# Side-chain preferences of a minibinder against a DUF1018 protein

The target was a DUF1018 domain-containing protein, and the sequence used may represent a single domain of it. The binding site lay on a largely helical surface where aromatic and aliphatic side chains were bordered by charged ones, many of them arginines.

Target sequence: MTKENKTMDEIHRGLVKKYHTLCTLLGISDDERKTIAASYGVESSRDIDTHDLIDICGKLSAQLNKKQGDDTDKLRKRVMAAIGSWLRSTGRTSNASVIKGIACRCTGYSDFNKIPRERLRNLIGLFNNKQTDARQAEAVKQAMLSETLARYAGGDNVAQA

The binder was a 65-residue miniprotein with two helices.

Starting sequence: SPNLTEAERLELMRANFFLLEESFETQDRLDYYIENGGSPEQIEKARALLRRIQIAMRNIEKQLQ

A model of the two together, with the target as the first chain:
Amino acid sequence: MTKENKTMDEIHRGLVKKYHTLCTLLGISDDERKTIAASYGVESSRDIDTHDLIDICGKLSAQLNKKQGDDTDKLRKRVMAAIGSWLRSTGRTSNASVIKGIACRCTGYSDFNKIPRERLRNLIGLFNNKQTDARQAEAVKQAMLSETLARYAGGDNVAQA
Amino acid sequence: SPNLTEAERLELMRANFFLLEESFETQDRLDYYIENGGSPEQIEKARALLRRIQIAMRNIEKQLQ
């Protein structure tokens, strides 16, 4: 059966491909990959036995999952700090419930823990760049407000400058 | 909305944040007028502006969902 012959070679090639992808995502260098291959008695990752490739891919996958979770937690902490700092600068209470509510409203998500990393980065930039934007002249702010209200609220509800 | 480009999404987020800032400033002015005997016209103008800002923010937030 072609499936049986195909399965062993294709499984192995797939594992080699998965291994190289995991190494790239974890920042494992070519020199480190040579050291890993040498620990199995071979010169190339492609020569590592299938059983050993399964084992090391499992370990690297677990490391990647932990690293990605840790990175997202770091972004969440930065978002909390940025919004909290902004709230305090306006004289407002900066408890976690208020901060998470603002983050959710600004991104369109209902659960803070489900806000994607890209949106978390957007929030950090938005709230940290506040000082520069907040120093605009009052006349410019009134024109921006009138334009924004016309665009999103409609009608003749323009605030005068 | 799943049809927003990244640029459109960021523009909506920036607009919503700008309106949030303006709502805080407007609320502070309203509170000041109430505490210090502001005219009924000043108070109603601030309240009307706050209502308009809140409508605009809701519309932006619907697009972001």
């Amino acid at each position: 059966m072609t499936k049986e012959n195909k399965t062993m070679d294709e499984i192995h090639r797939g594992l080699v491909k998965k291994y190289h992808t995991l190494c790239t995502l974890l920042g494992i260098s070519d020199d480190e990959r040579k050291t890993i291959a040498a620990s199995y008695g071979v010169e190339s990752s492609r020569d590592i036995d299938t059983h050993d490739l399964i084992d090391i891919c499992g370990k690297l996958s677990a490391q990647l999952n932990k690293k990605q979770g840790d990175d997202t937690d770091k972004l969440r902490k930065r978002v909390m700090a940025a919004i909290g700092s902004w709230l305090r600068s306006t004289g407002r209470t900066s408890n976690a419930s208020v901060i998470k509510g603002i983050a959710c409203r600004c991104t369109g998500y209902s659960d803070f823990n489900k806000i994607p990393r890209e949106r978390l980065r957007n929030l950090i930039g938005l709230f940290n760049n506040k000082q520069t934007d907040a120093r605009q002249a009052e006349a410019v702010k009134q024109a921006m407000l009138s334009e924004t209200l016309a665009r999103y609220a409609g009608g003749d509800n323009v605030a005068q400058a | 909305s799943p049809n927003l480009t990244e640029a459109e999404r960021l523009e909506l987020m920036r607009a919503n944040f700008f309106l949030l800032e303006e709502s805080f400033e407007t609320q502070d002015r309203l509170d000041y007028y109430i505490e210090n005997g502001g005219s009924p016209e000043q108070i109603e103008k601030a309240r009307a502006l706050l209502r308009r800002i809140q409508i605009a923010m809701r519309n932006i937030e619907k697009q972001l969902q």

At the outset, the binder's first helix ran from target Arg119, past Leu123 and Phe127, to Trp86 and Arg92. Its second helix reached target Arg105, and both helices met the target's C-terminal segment, from Lys141 onward. All structures and binding effects were computed, not measured, and may be mistaken. Each step introduced a mutation into the parent sequence, meaning the best binder up to that point, and was judged against it.

## Glutamates facing the target's C-terminal segment

The first step, E11Q, is of interest because it left predicted binding about the same. Glu11, on the binder's first helix, had formed a salt bridge with target Arg151, whereas glutamine only grazed Arg151 and Tyr152. The ion pair apparently contributed little, and the mutation was not retained.

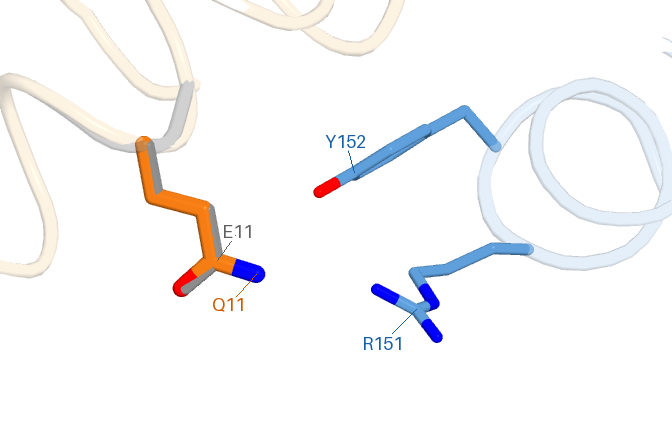
The E11Q mutation beside target Arg151 and Tyr152, with the old side chain in gray, the new one in orange and target residues in blue. The close-ups each come from a single predicted structure, whose polar contacts are dashed; only those that persist from model to model count as bonds in the text.

For E25L, the computed verdict was essentially unaffected binding. Glu25, farther along the same helix, had paired with target Lys141, and leucine found no lasting contact in its place. Salt bridges often yield little net energy because both charges must give up water, which may have applied here. The parent sequence was kept.

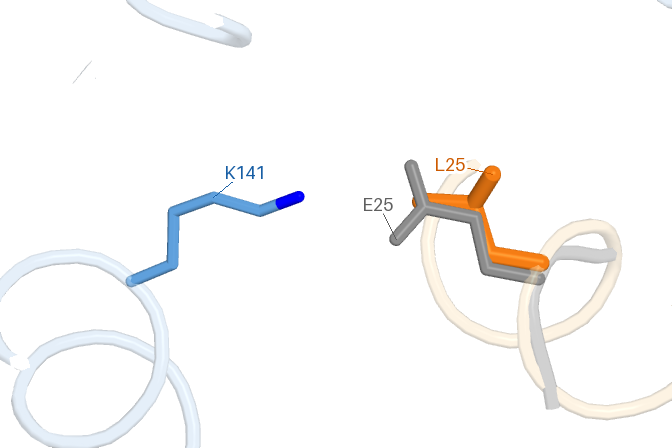
The E25L mutation with target Lys141.

## The first helix opposite target Asn122 and Leu123

According to the model, M13N probably lowered affinity greatly. Binder Met13 had rested against target Asn122 and Leu123, but the asparagine variant could not be placed on the target with confidence. A short polar amide was presumably a poor substitute for a flexible nonpolar chain beside a leucine, and methionine was kept.

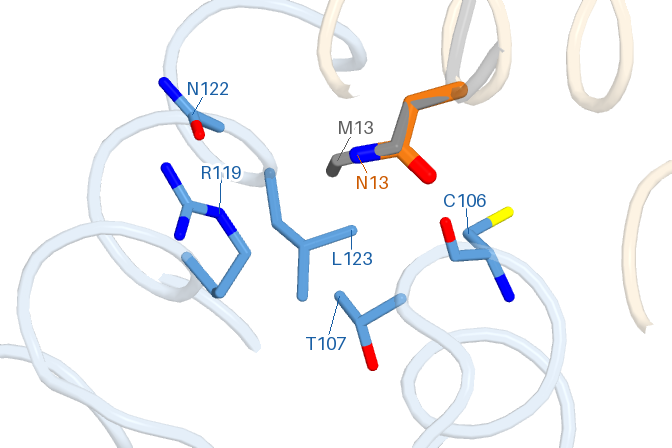
M13N superimposed on the parent pose, near target Cys106, Asn122 and Leu123.

The binder with M13Y was predicted to underperform the parent sequence. Tyrosine lay against target Cys106, Thr107, Arg119 and Asn122 but gave up Leu123. Elsewhere, binder Ile53 parted from target Leu145, and binder Gln65 from target Gly108. The rigid ring seemed to supply some nonpolar surface without reproducing the fit of methionine, and it was not adopted.

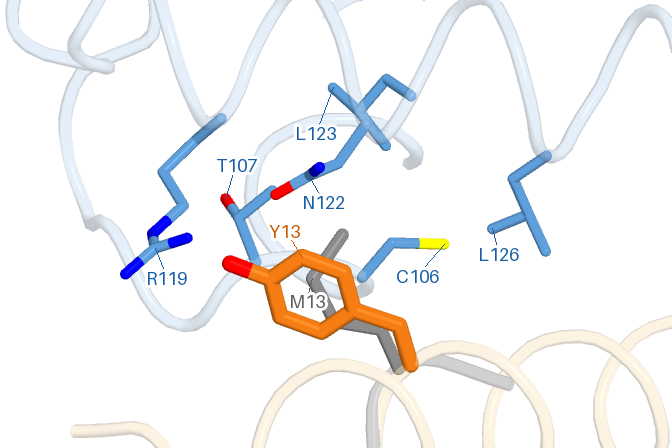
The M13Y mutation among target Cys106, Thr107, Arg119, Asn122 and Leu123.

Owing to M13R, the modelled complex weakened sharply. No reliable arrangement emerged to replace the packing of methionine on target Asn122 and Leu123. Arginine is also long and flexible, so its charge was a likelier liability than any lack of reach, particularly near target Arg119. Met13 again remained in the binder.

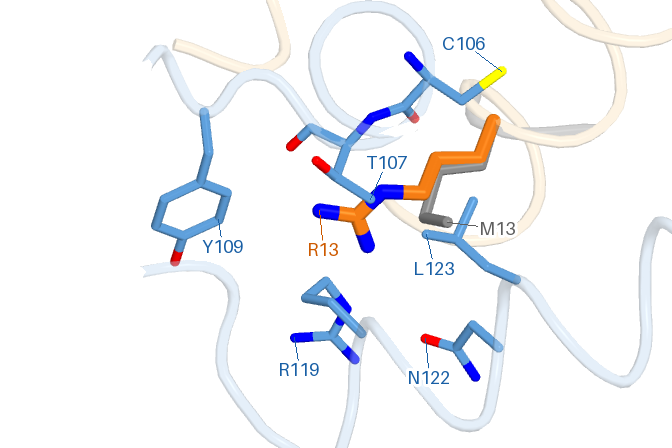
M13R overlaid on the parent pose, with target Arg119, Asn122 and Leu123.

## Around target Arg151 and Tyr152

The I60K variant looked, in the prediction, like neither a better nor a worse binder than the parent sequence. On the second helix, lysine leaned on target Tyr152 as isoleucine had, plausibly through its methylene groups. Binder Met13 gained contact with target Thr107, while binder Arg9 no longer packed against target Arg119. The mutation was not carried forward.

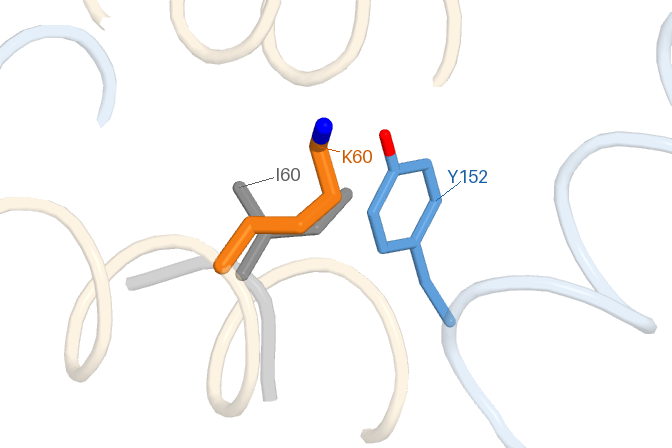
The I60K mutation next to target Tyr152.

E11K merits attention because it scarcely moved predicted binding. It replaced the salt bridge to target Arg151 with a close approach of like charges, and binder Met13 again reached target Thr107. Since both neutralizing and reversing the charge were tolerated, position 11 appeared to matter little. The parent sequence stood.

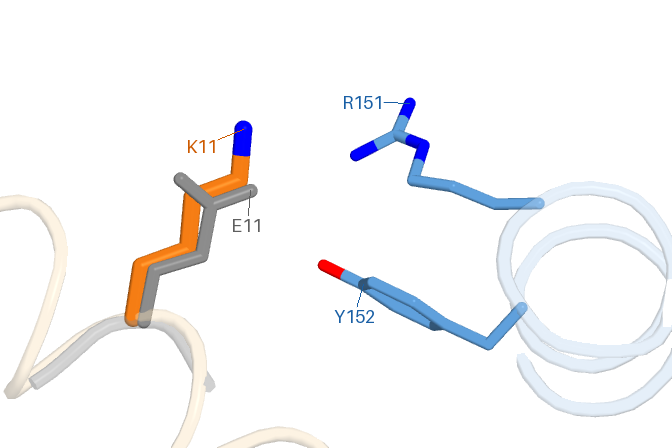
The E11K mutation with target Arg151 and Tyr152.

## The aromatic patch at target Trp86

The result for L20P was far poorer predicted binding. Binder Leu20 had nestled against target Trp86 and Ile102, and with proline no dependable pose was found. Proline both removes the projecting nonpolar side chain and lacks the backbone hydrogen needed within a helix, so either effect could have been responsible. Leucine was retained.

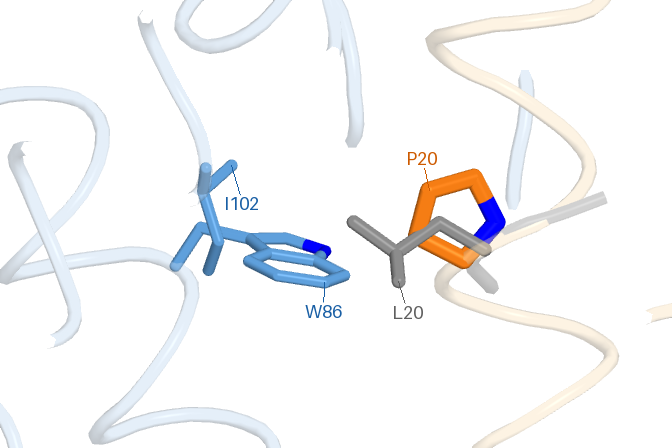
L20P placed on the parent pose, beside target Trp86 and Ile102.

By the model's estimate, F17H probably caused a large loss of affinity. Phe17, about a helical turn from Leu20 in the binder, had contacted target Trp86, Leu126 and Phe127, whereas the placement of the histidine variant was uncertain. A smaller, more polar ring was likely ill suited to this hydrophobic cluster, and the mutation was discarded.

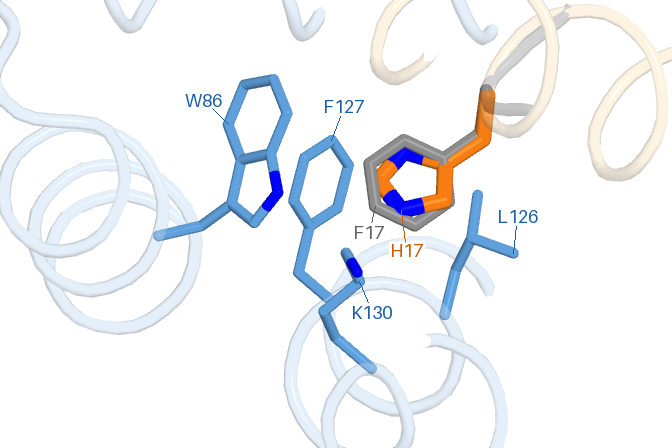
F17H superimposed on the parent pose, among target Trp86, Leu126, Phe127 and Lys130.

## Both helices along the target's C-terminal segment

The binder carrying A56R was predicted to outbind the parent sequence. Ala56, on the second helix, had touched target Tyr152 and Ala153. Arginine instead lay along target Leu149 and formed a salt bridge with Asp156, a pairing suited to its aliphatic stem and charged tip.

Other contacts changed as well, so the gain could not be assigned to that bridge alone. Binder Met13 met target Thr107, and binder Gln54 hydrogen-bonded to target Arg105, while binder Arg9, Phe17 and Leu19 lost their packing with target Arg119, Leu126 and Thr148, respectively. The A56R variant became the parent sequence.

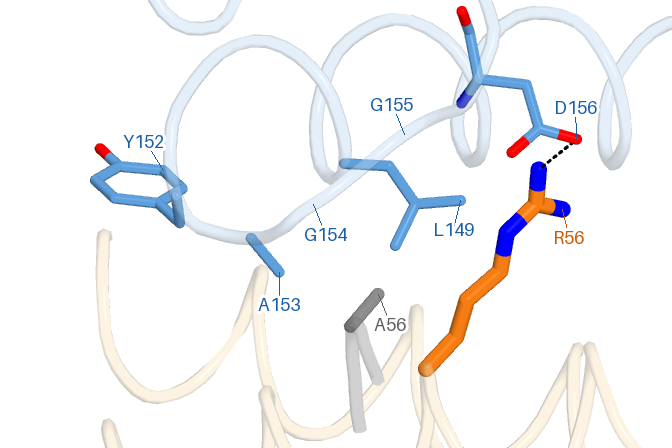
The A56R mutation with target Leu149, Tyr152, Ala153 and Asp156.

With L19I, the computed complex weakened. In the new parent, Leu19 of the first helix rested on target Leu145. Isoleucine held no consistent contact, and the binder shifted on the target. Because the residues are isomers, shape was the probable cause, as isoleucine branches nearer the backbone and is less favorable in helices. Leucine stayed.

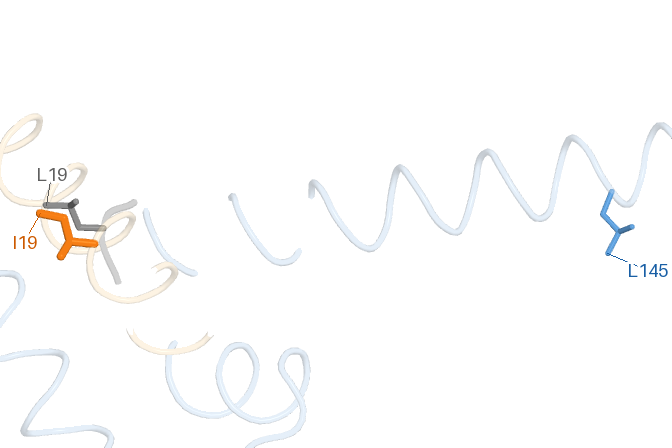
The L19I mutation beside target Leu145.

## From the middle of the first helix to its N-terminal end

In the model, the F17E variant looked like a worse binder than the parent sequence. Glutamate kept phenylalanine's contact with target Phe127, lost Trp86, and formed a salt bridge with target Lys130, as did binder Glu21. Binder Phe24 lost target Thr90, and binder Gln54 its bond to target Arg105. As with histidine, a polar group seemed unable to replace the phenyl ring. The new ion pairs may have softened the loss, although the two mutations were made in different parents. Phenylalanine was kept.

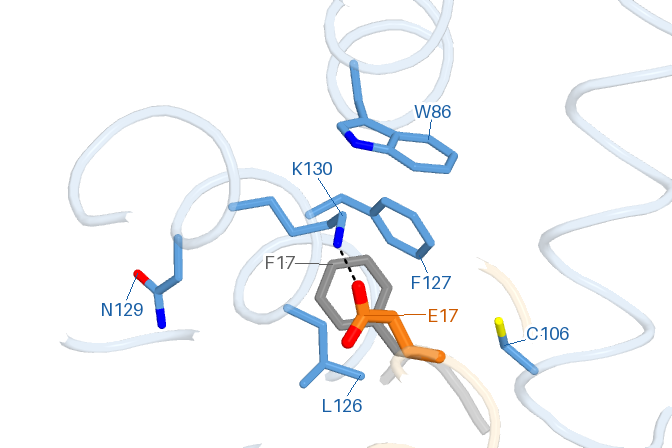
The F17E mutation among target Trp86, Phe127 and Lys130.

A15Y is of interest because it impaired predicted binding. Binder Ala15 had sat against target Thr148, whereas tyrosine lay on Met144. Binder Glu21, Phe24 and Gln54 lost their respective contacts with target Trp86, Thr90 and Arg105. The bulky ring may have disturbed the seating of the helices, and it was not retained.

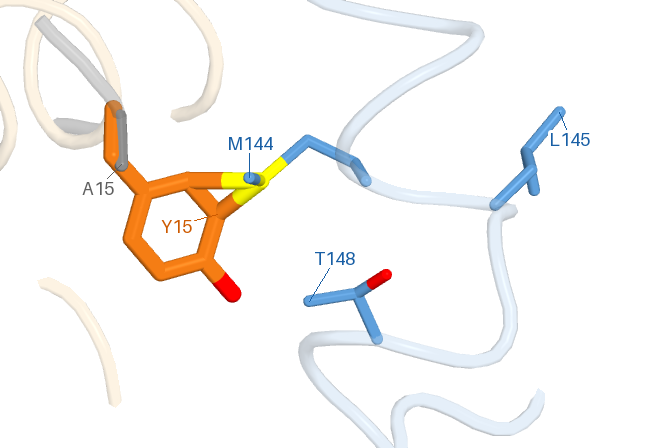
The A15Y mutation with target Met144, Leu145 and Thr148.

For E6Y, the computed outcome was much poorer binding. Glu6, near the start of the first helix, had formed a salt bridge with target Arg119 despite lying close to target Glu118. Tyrosine packed against Glu118 and hydrogen-bonded to target Asn122, and the binder moved. Binder Arg9 now lay on target Arg119, and binder Phe17 and Glu21 engaged target Lys130, but binder Phe24 left target Thr90. The original ion pair may therefore have helped hold the helix in register, and glutamate was kept.

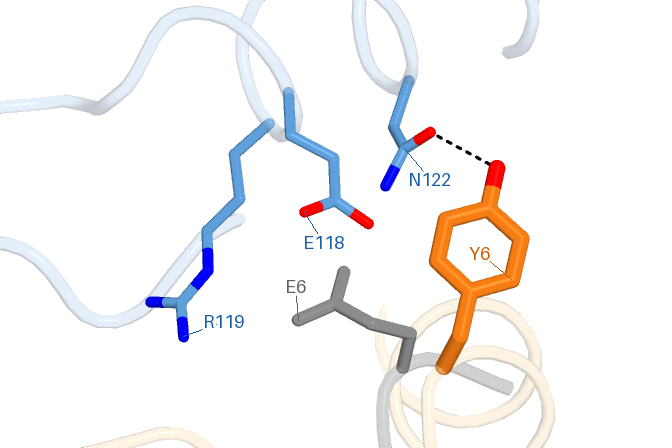
The E6Y mutation near target Glu118, Arg119 and Asn122.

## The surface around target Ile102, Arg105 and Cys106

The model indicated that E61D probably lowered affinity. Glu61, late in the second helix, had both lain against target Arg105 and paired with its charge, while aspartate merely brushed target Arg105 and Gly108. Binder Asn16 gained target Cys106, but binder Phe24 lost target Leu87 and Thr90, and binder Gln54 lost target Arg105. With charge conserved, the shorter reach was the likely explanation. The parent sequence was unchanged.

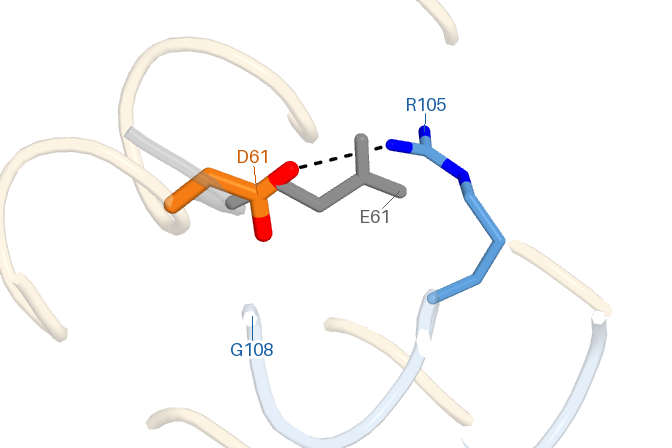
The E61D mutation with target Arg105 and Gly108.

The binder with L20Q was predicted to fall far short of the parent sequence. Leucine had covered target Trp86 and Ile102, and the glutamine variant gave no trustworthy bound structure. Glutamine, unlike proline, is readily accommodated in helices, so the two results together suggested a need for nonpolar packing here. Leu20 remained in the binder.

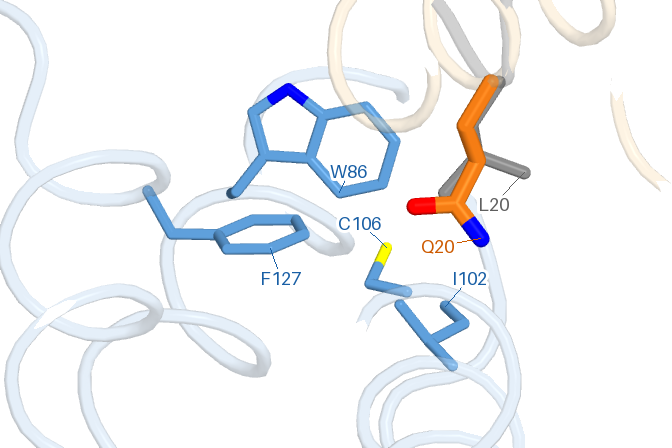
L20Q overlaid on the parent pose, among target Trp86, Ile102, Cys106 and Phe127.

As a result of N16W, the modelled complex strengthened. Asn16, in the middle of the first helix, had hydrogen-bonded to the backbone of target Arg105, whereas tryptophan spread across target Ile102, Arg105 and Cys106. The pose shifted, with binder Met13 exchanging target Thr107 and Leu126 for Cys106, binder Phe17 regaining target Leu126, and binder Gln54 releasing target Arg105. Burial of the broad indole ring plausibly outweighed the lost hydrogen bonds. N16W joined A56R in the parent sequence.

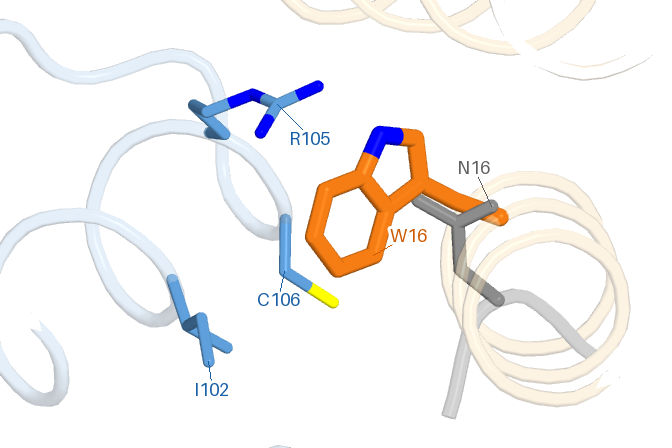
The N16W mutation with target Ile102, Arg105 and Cys106.

Made again in this background, the M13R variant looked like a far worse binder than the parent sequence in the prediction. Methionine had fitted against target Cys106, Asn122 and Leu123. The binder now took a different pose, in which arginine touched target Asn129 and paired with Asp133. This again suggested that the original site could not accommodate the charged group, and the mutation was discarded.

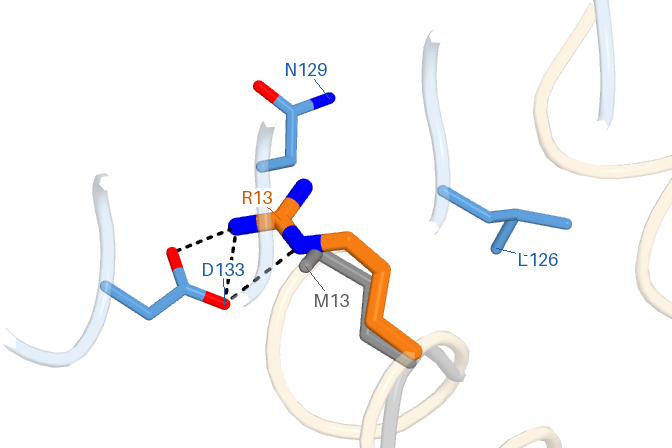
M13R with the parent binder laid onto the new pose, near target Leu126, Asn129 and Asp133.

## The interface as a whole

The best design carried N16W and A56R. It was predicted to bind far better than the starting design, and its interface was modelled with confidence.

Final sequence: SPNLTEAERLELMRAWFFLLEESFETQDRLDYYIENGGSPEQIEKARALLRRIQIRMRNIEKQLQ

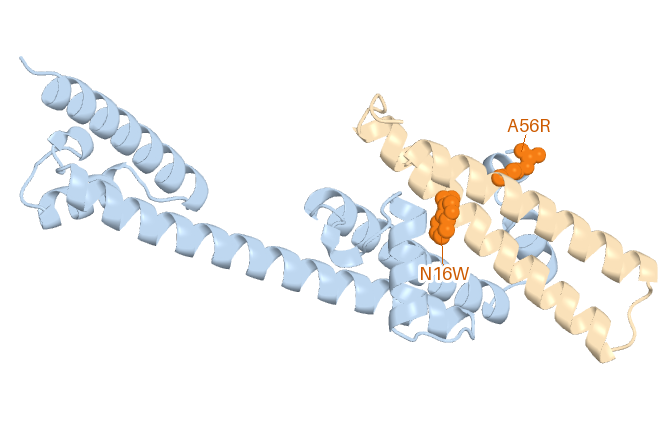
The whole final complex, with the target in pale blue, the binder in pale orange and the N16W and A56R side chains as orange spheres.

The predictions favored a hydrophobic face on the binder's first helix. It comprised a flexible nonpolar Met13 against target Cys106, Asn122 and Leu123, a broad aromatic Trp16 over target Ile102, Arg105 and Cys106, Phe17 among target Trp86, Leu126 and Phe127, and an aliphatic Leu20 on target Trp86 and Ile102. Binder Phe24 extended this face and binder Asp28 paired with target Arg92, although neither was mutated.

Around that core, the predictions favored glutamates at binder positions 6 and 61, within reach of target Arg119 and Arg105, whereas positions 11, 25 and 60 tolerated the changes in charge that were tried. Arginine was preferred to alanine at position 56 when introduced, but neither it nor the earlier contacts with the target's C-terminal segment figured in the final interface, leaving its eventual role uncertain. The changes to avoid, on this computed evidence, were polar or charged residues at positions 13, 17 and 20, tyrosine at 6, 13 or 15, isoleucine at 19, proline at 20 and a shortened acid at 61.